Mutating a minibinder against a DUF3237 family protein

The target is a DUF3237 family protein from Pseudomonadota.

Target sequence: MNDVGVFRWLVVSAMTCTLWVSSALARAEGWDMEPRDPPGYELVMQLVVTCTEPETMGGSSDKSKDGIRDEIWPIVGGKFVGKGIRGTVVPGGGDFPVVRPDGVVVVDALYRLKTDDGVTIIIHNKGLAYESQPEVEKYRLVPEFIAPQGKYDWLNKHVFVSTLVWPVPESMKVTHKLNENDRLIEVYKVL

Starting minibinder: MRLTELQRKAFFVFSEMMERNGGKFDPPSDEELKKLAKKLGMDYEDVKWIYEIFRKHFFKPKN

This is the structural model for those sequences.
Amino acid sequence: MNDVGVFRWLVVSAMTCTLWVSSALARAEGWDMEPRDPPGYELVMQLVVTCTEPETMGGSSDKSKDGIRDEIWPIVGGKFVGKGIRGTVVPGGGDFPVVRPDGVVVVDALYRLKTDDGVTIIIHNKGLAYESQPEVEKYRLVPEFIAPQGKYDWLNKHVFVSTLVWPVPESMKVTHKLNENDRLIEVYKVL
Amino acid sequence: MRLTELQRKAFFVFSEMMERNGGKFDPPSDEELKKLAKKLGMDYEDVKWIYEIFRKHFFKPKN
């Protein structure tokens, strides 16, 4: 055996010692918050949802007199594309948000999708909208789907998150025109 | 029950009625609205108000 073999042994020992000291320090102070299974995400669907003029509910019944603003945003149509799925947004749904006194909006949208091959899917998209920075509003939502057994039932078998983008990019026209009440919903599968 | 939940519940029923009718909203009578309110456990006035909002946006009367 030559001096190179002995040198390699000493280097390995030093590295082992360093790892041991680091581990001991972590145990002495509690545990470090190291991720073990951090989630990822994958874009799986984009919906352009067409709303009409909102209705604001202000104390029309005793149930709404708590200083919390309730709204209805009727959904009159739209279009969606995704991984192995595409179709239209069925008119007649809505978003039923609650605007809290602290300015946080509780989003609560319920509507139907119709695939190009005629399958109806229910989407219930709930979450929060909030100001993350001055004048920068973010939407962080958790859509749940009800799809019939078959080629779209993968929508029933995963956790999804979604964002809302406004204004909708002009490249994403649903019809031959956009309006300011269109919203882009992006759905991400949590990995 | 929060008003927003009542709104969502009743609105969704009207949307189902429209979907079952080929995408055309055929407005229910007052008697049908009273029956719906009883079925949903809601005050008739709340159902009527939500119906008027739905009707405003999804029914276009003829000239």

The structures and outcomes here all come from computer prediction, not from an assay.

The first variant, I53F, scores far below the starting design. In the binder's third helix, I53 rests against the target's E55, and with phenylalanine there the model finds no reliable bound arrangement. A rigid ring may be too bulky for this spot, though there are no new contacts to check that against.

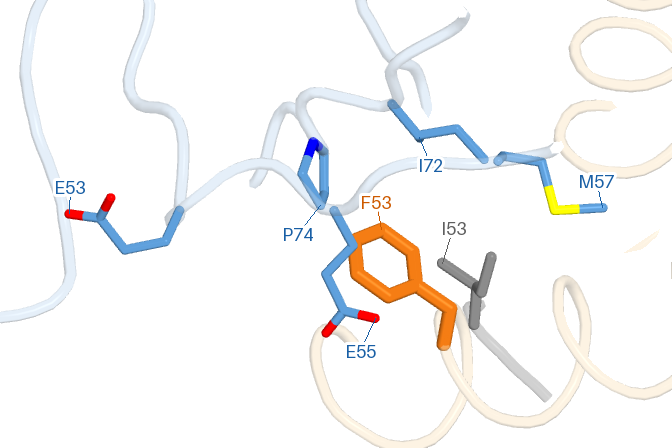
I53F near target E55, M57 and P74, with the old side chain in gray, the new one in orange and target residues in blue. Dashes in these pictures mark polar contacts in a single prediction; the text goes by what most predictions agree on, which may be fewer bonds.

Combining R2E, F11V, F12N and K56E is expected to reduce affinity sharply, and the complex becomes uncertain. Originally, binder R2 forms salt bridges with target D66 and D70, and binder K56 with target E55, so both charge reversals put acid opposite acid. The other mutations remove first-helix rings: F11 from target I72, P74, G93 and F96, and F12 from target L110 and R112. Any of these could hurt, and the variant cannot separate them.

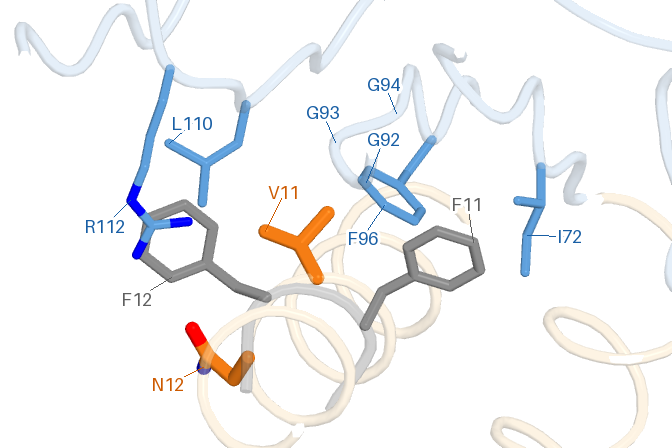
F11V and F12N, laid onto the earlier design's pose, near target I72, F96, L110 and R112.

F11A on its own also ranks far lower than the starting design. The phenylalanine covers a largely nonpolar patch made of target I72, P74, G93 and F96, whereas the alanine variant cannot be placed with confidence. A methyl group fills little of the space a ring leaves, which suggests that F11 is an anchor.

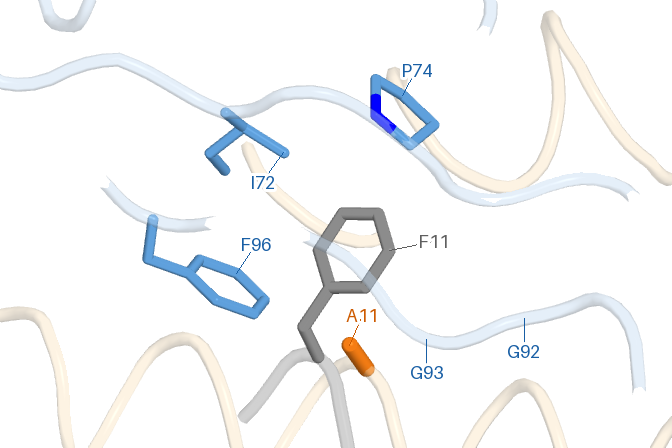
F11A with target I72, P74, G93 and F96.

Q7Y is predicted to boost binding greatly, and it becomes the working design. In the first helix, glutamine touches target M57 and I72. Tyrosine keeps only M57, and binder F11 loses touch with target P74, so the contacts alone don't explain the gain. Possibly a broad aromatic face makes a better partner for methionine than a polar amide does.

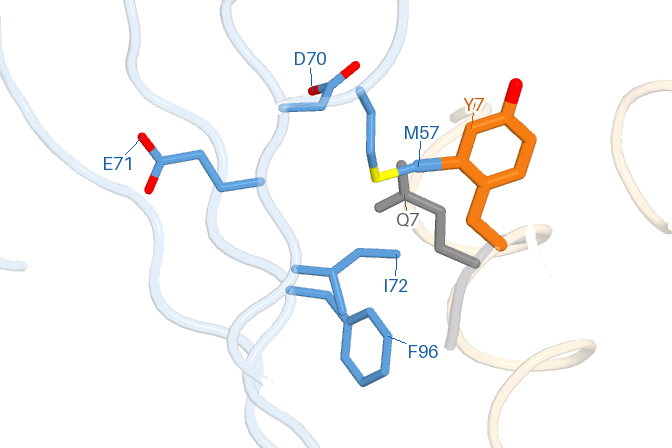
Q7Y beside target M57, D70 and I72.

Adding E19Y scores above the working design and is carried forward. Farther along the first helix, the glutamate's salt bridge to target K114 gives way to a tyrosine that lies against target R112 and T120 and hydrogen bonds to T120. Binder H57 also picks up target E53. Tyrosine offers both a flat surface for arginine and a hydroxyl for threonine, which plausibly outweighs the lost charge pair.

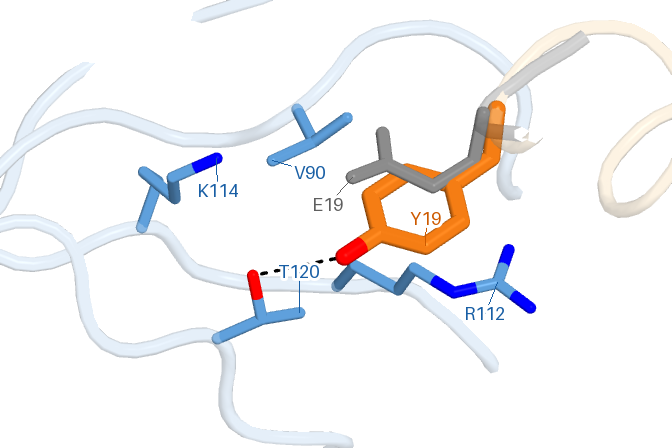
E19Y with target R112, K114 and T120.

With F58I, the binder is less likely to bind, by the model, so the phenylalanine stays. From the third helix, its ring spans target P74, I75, V76, P91 and G92, while isoleucine reaches just P74 and G92. Elsewhere, binder T4 loses target D70 and F96, and binder M18 loses target P91. In this background, the cost may come from both thinner local coverage and those more distant losses.

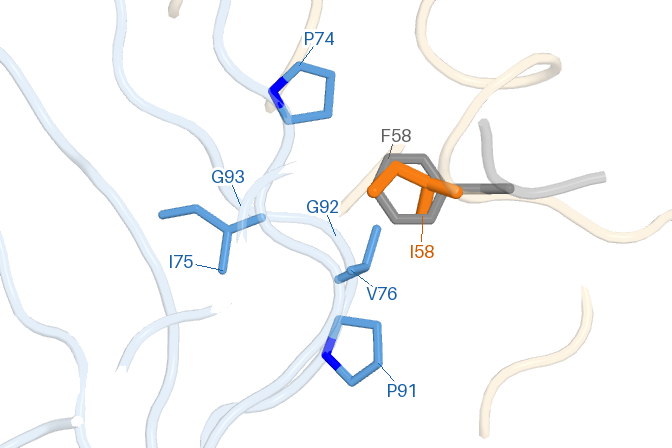
F58I among target P74, I75, V76, P91 and G92.

Y19P is predicted to diminish binding severely and is dropped. Proline has no lasting contact with the target, giving up the tyrosine's hold on R112 and T120. Binder E16 also loses its salt bridge to target R112, and the like-charged binder R20 comes close to that arginine, although binder S15 gains a backbone hydrogen bond with it. Proline lacks the amide hydrogen a helix needs, so it may disturb this whole stretch.

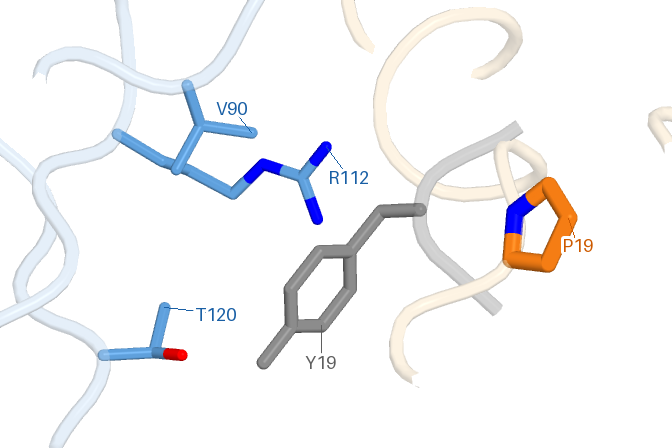
Y19P near target V90, R112 and T120.

H57Y ranks about level with the working design and is not adopted. This third-helix histidine sits against target T52, E53 and P74 and hydrogen bonds to target E55. Tyrosine preserves that bond and the T52 and P74 contacts, and leans on E55 in place of E53. Either polar ring seems able to do the job.

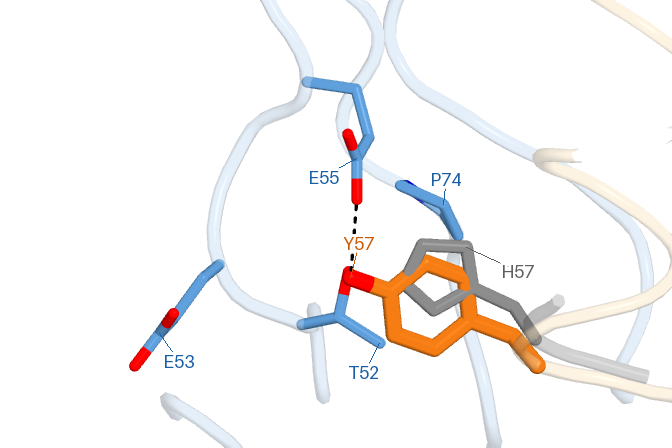
H57Y with target T52, E53, E55 and P74.

The combination of F11L, F12V, E16Q and F54M scores far below the working design, with no dependable complex predicted. It takes away the rings that meet target I72, G93 and F96 (binder F11), target L110, Y111 and R112 (binder F12) and target G92 (binder F54). It also neutralizes binder E16, which pairs with target R112. Staying hydrophobic at the ring positions does not save this variant, but no single mutation can be blamed.

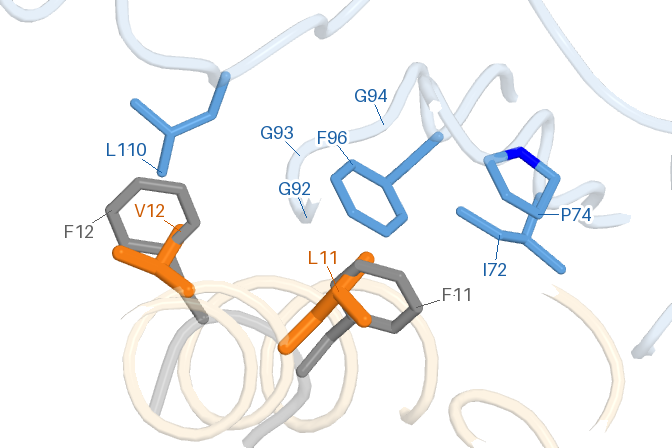
F11L and F12V near target I72, G93, F96 and L110.

Y19I is expected to reduce affinity markedly, and the working design is unchanged. Isoleucine still touches target R112 and adds V90, but it loses both the packing and the hydrogen bond at T120. That loss may be only part of the story, since a side chain that branches next to the backbone could also sit awkwardly in this turn of helix.

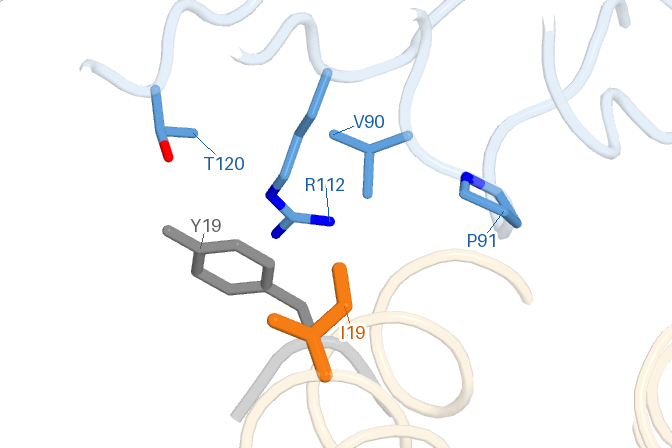
Y19I beside target V90, R112 and T120.

A variant carrying F12W, Y19E, W49K and F59A ranks higher and takes over as the working design. Tryptophan at binder position 12 keeps target L110, Y111 and R112 and extends to I122. Position 19 returns to glutamate, which touches target R112 but not T120, so the T120 bond is evidently dispensable here. In the third helix, lysine at 49 retains the tryptophan's contact with target M57 and adds a hydrogen bond to the backbone of target T56. Binder loop position 59 has no persistent contact before or after.

There are smaller shifts too: binder I50 gains target M57, binder S15 no longer packs against target G92, and binder T4 loses target F96 and trades its hydrogen bond to target D70 for simple packing. The wider ring at 12 and the new bond at 49 are both reasonable explanations for the gain, but neither is tested alone.

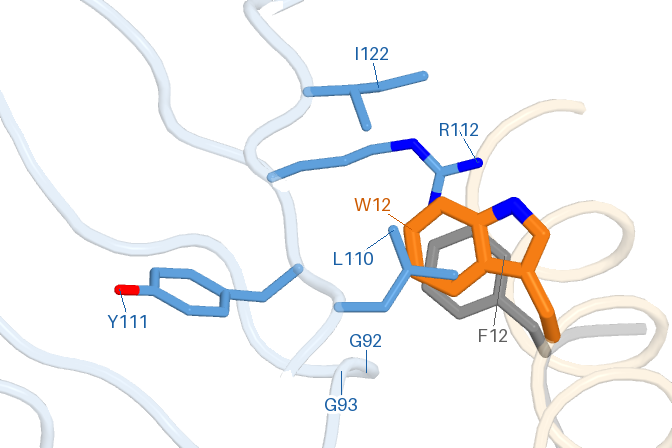
F12W with target L110, Y111, R112 and I122.

R8Y makes the binder much less likely to bind, by the model, and is set aside. This first-helix arginine runs along target F96, D108, L110 and H124 and forms a salt bridge with D108. Tyrosine holds on to F96 alone. Binder T4 regains its earlier contacts, but binder K49 loses its bond to target T56. The site appears to need what arginine combines: a long chain for packing and a positive tip for the aspartate.

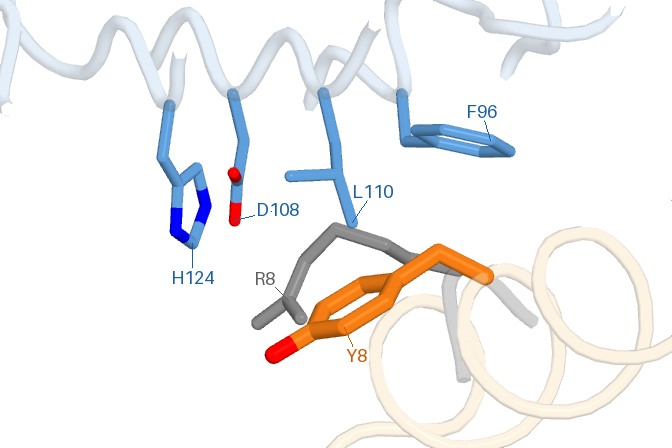
R8Y among target F96, D108, L110 and H124.

E16D leaves predicted binding essentially unchanged, so glutamate is retained. In the current working design, E16 in the first helix only grazes target R112, while the shorter aspartate makes a salt bridge with it. That the bridge brings no clear benefit may reflect competition from water, which often limits what a surface charge pair is worth.

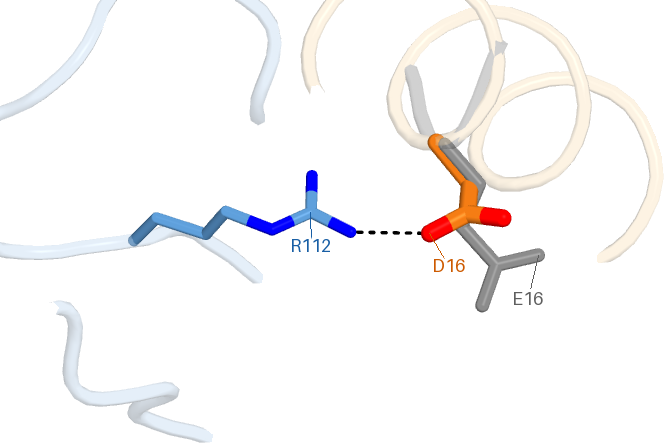
E16D opposite target R112.

F58I, tried on the updated working design, scores about the same as that design and is not kept. Isoleucine again gives up target I75 and P91, but this time it holds V76 along with P74 and G92, and binder I53 gains target I72. The distant losses seen earlier do not recur. The price of a smaller side chain here therefore seems to depend on the rest of the binder.

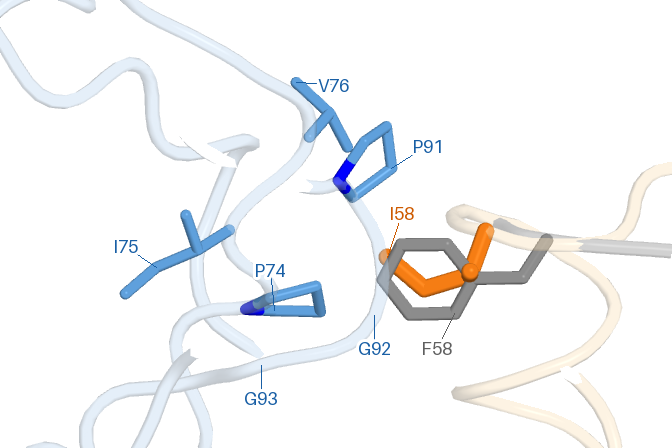
F58I with target P74, I75, V76, P91 and G92.

F54I is predicted to diminish binding substantially and is discarded. The third-helix phenylalanine rests on target G92, and isoleucine makes no sustained contact with the target. Glycine leaves its backbone exposed, so a flat ring probably reaches a surface that a shorter, branched chain cannot. The ring may also help hold the binder's helices together.

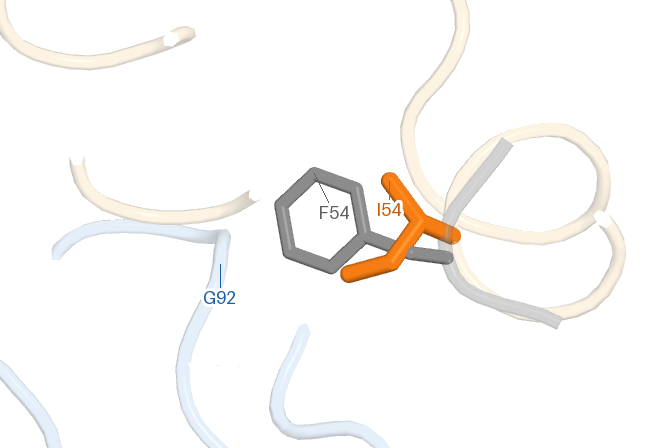
F54I next to target G92.

The best design overall carries Q7Y, F12W, W49K and F59A, with position 19 back at its original glutamate. It ranks far higher than the starting design, and its interface is predicted with confidence.

Final minibinder: MRLTELYRKAFWVFSEMMERNGGKFDPPSDEELKKLAKKLGMDYEDVKKIYEIFRKHFAKPKN

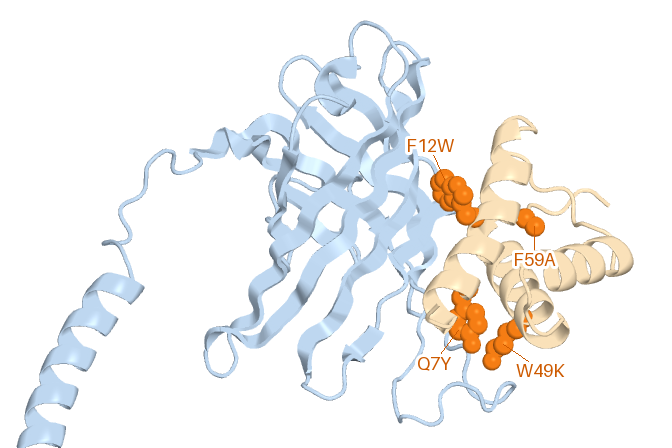
The whole final complex, with the target in pale blue, the binder in pale orange and side chains that differ from the start as orange spheres.

Against this target, the predictions favor aromatic side chains over the strands and neighboring loops, supported by a well-placed positive charge. Single mutations make the clearest case for binder Y7 against target M57, F11 over target I72, G93 and F96, F54 on target G92, and R8 paired with target D108. Binder W12 across target L110, R112 and I122, and K49 at the backbone of target T56, are favored only as part of a group. Binder R2 and K56 complement the target's D70 and E55, though neither is tested alone.

Other binder positions allow more choice. Position 57 accepts histidine or tyrosine beside target E55, and position 16 accepts either acid. Position 58 needs to cover the nonpolar patch around target P74 and V76, with phenylalanine more dependable than isoleucine. At 19, tyrosine beats glutamate in a direct comparison, although the best design does without it.

The predictions argue against shrinking the rings at 11 and 54, replacing the arginine at 8 with tyrosine, putting phenylalanine at 53, and placing proline or isoleucine at 19. They also caution against combinations that strip out several rings or turn acids toward the target's acidic residues.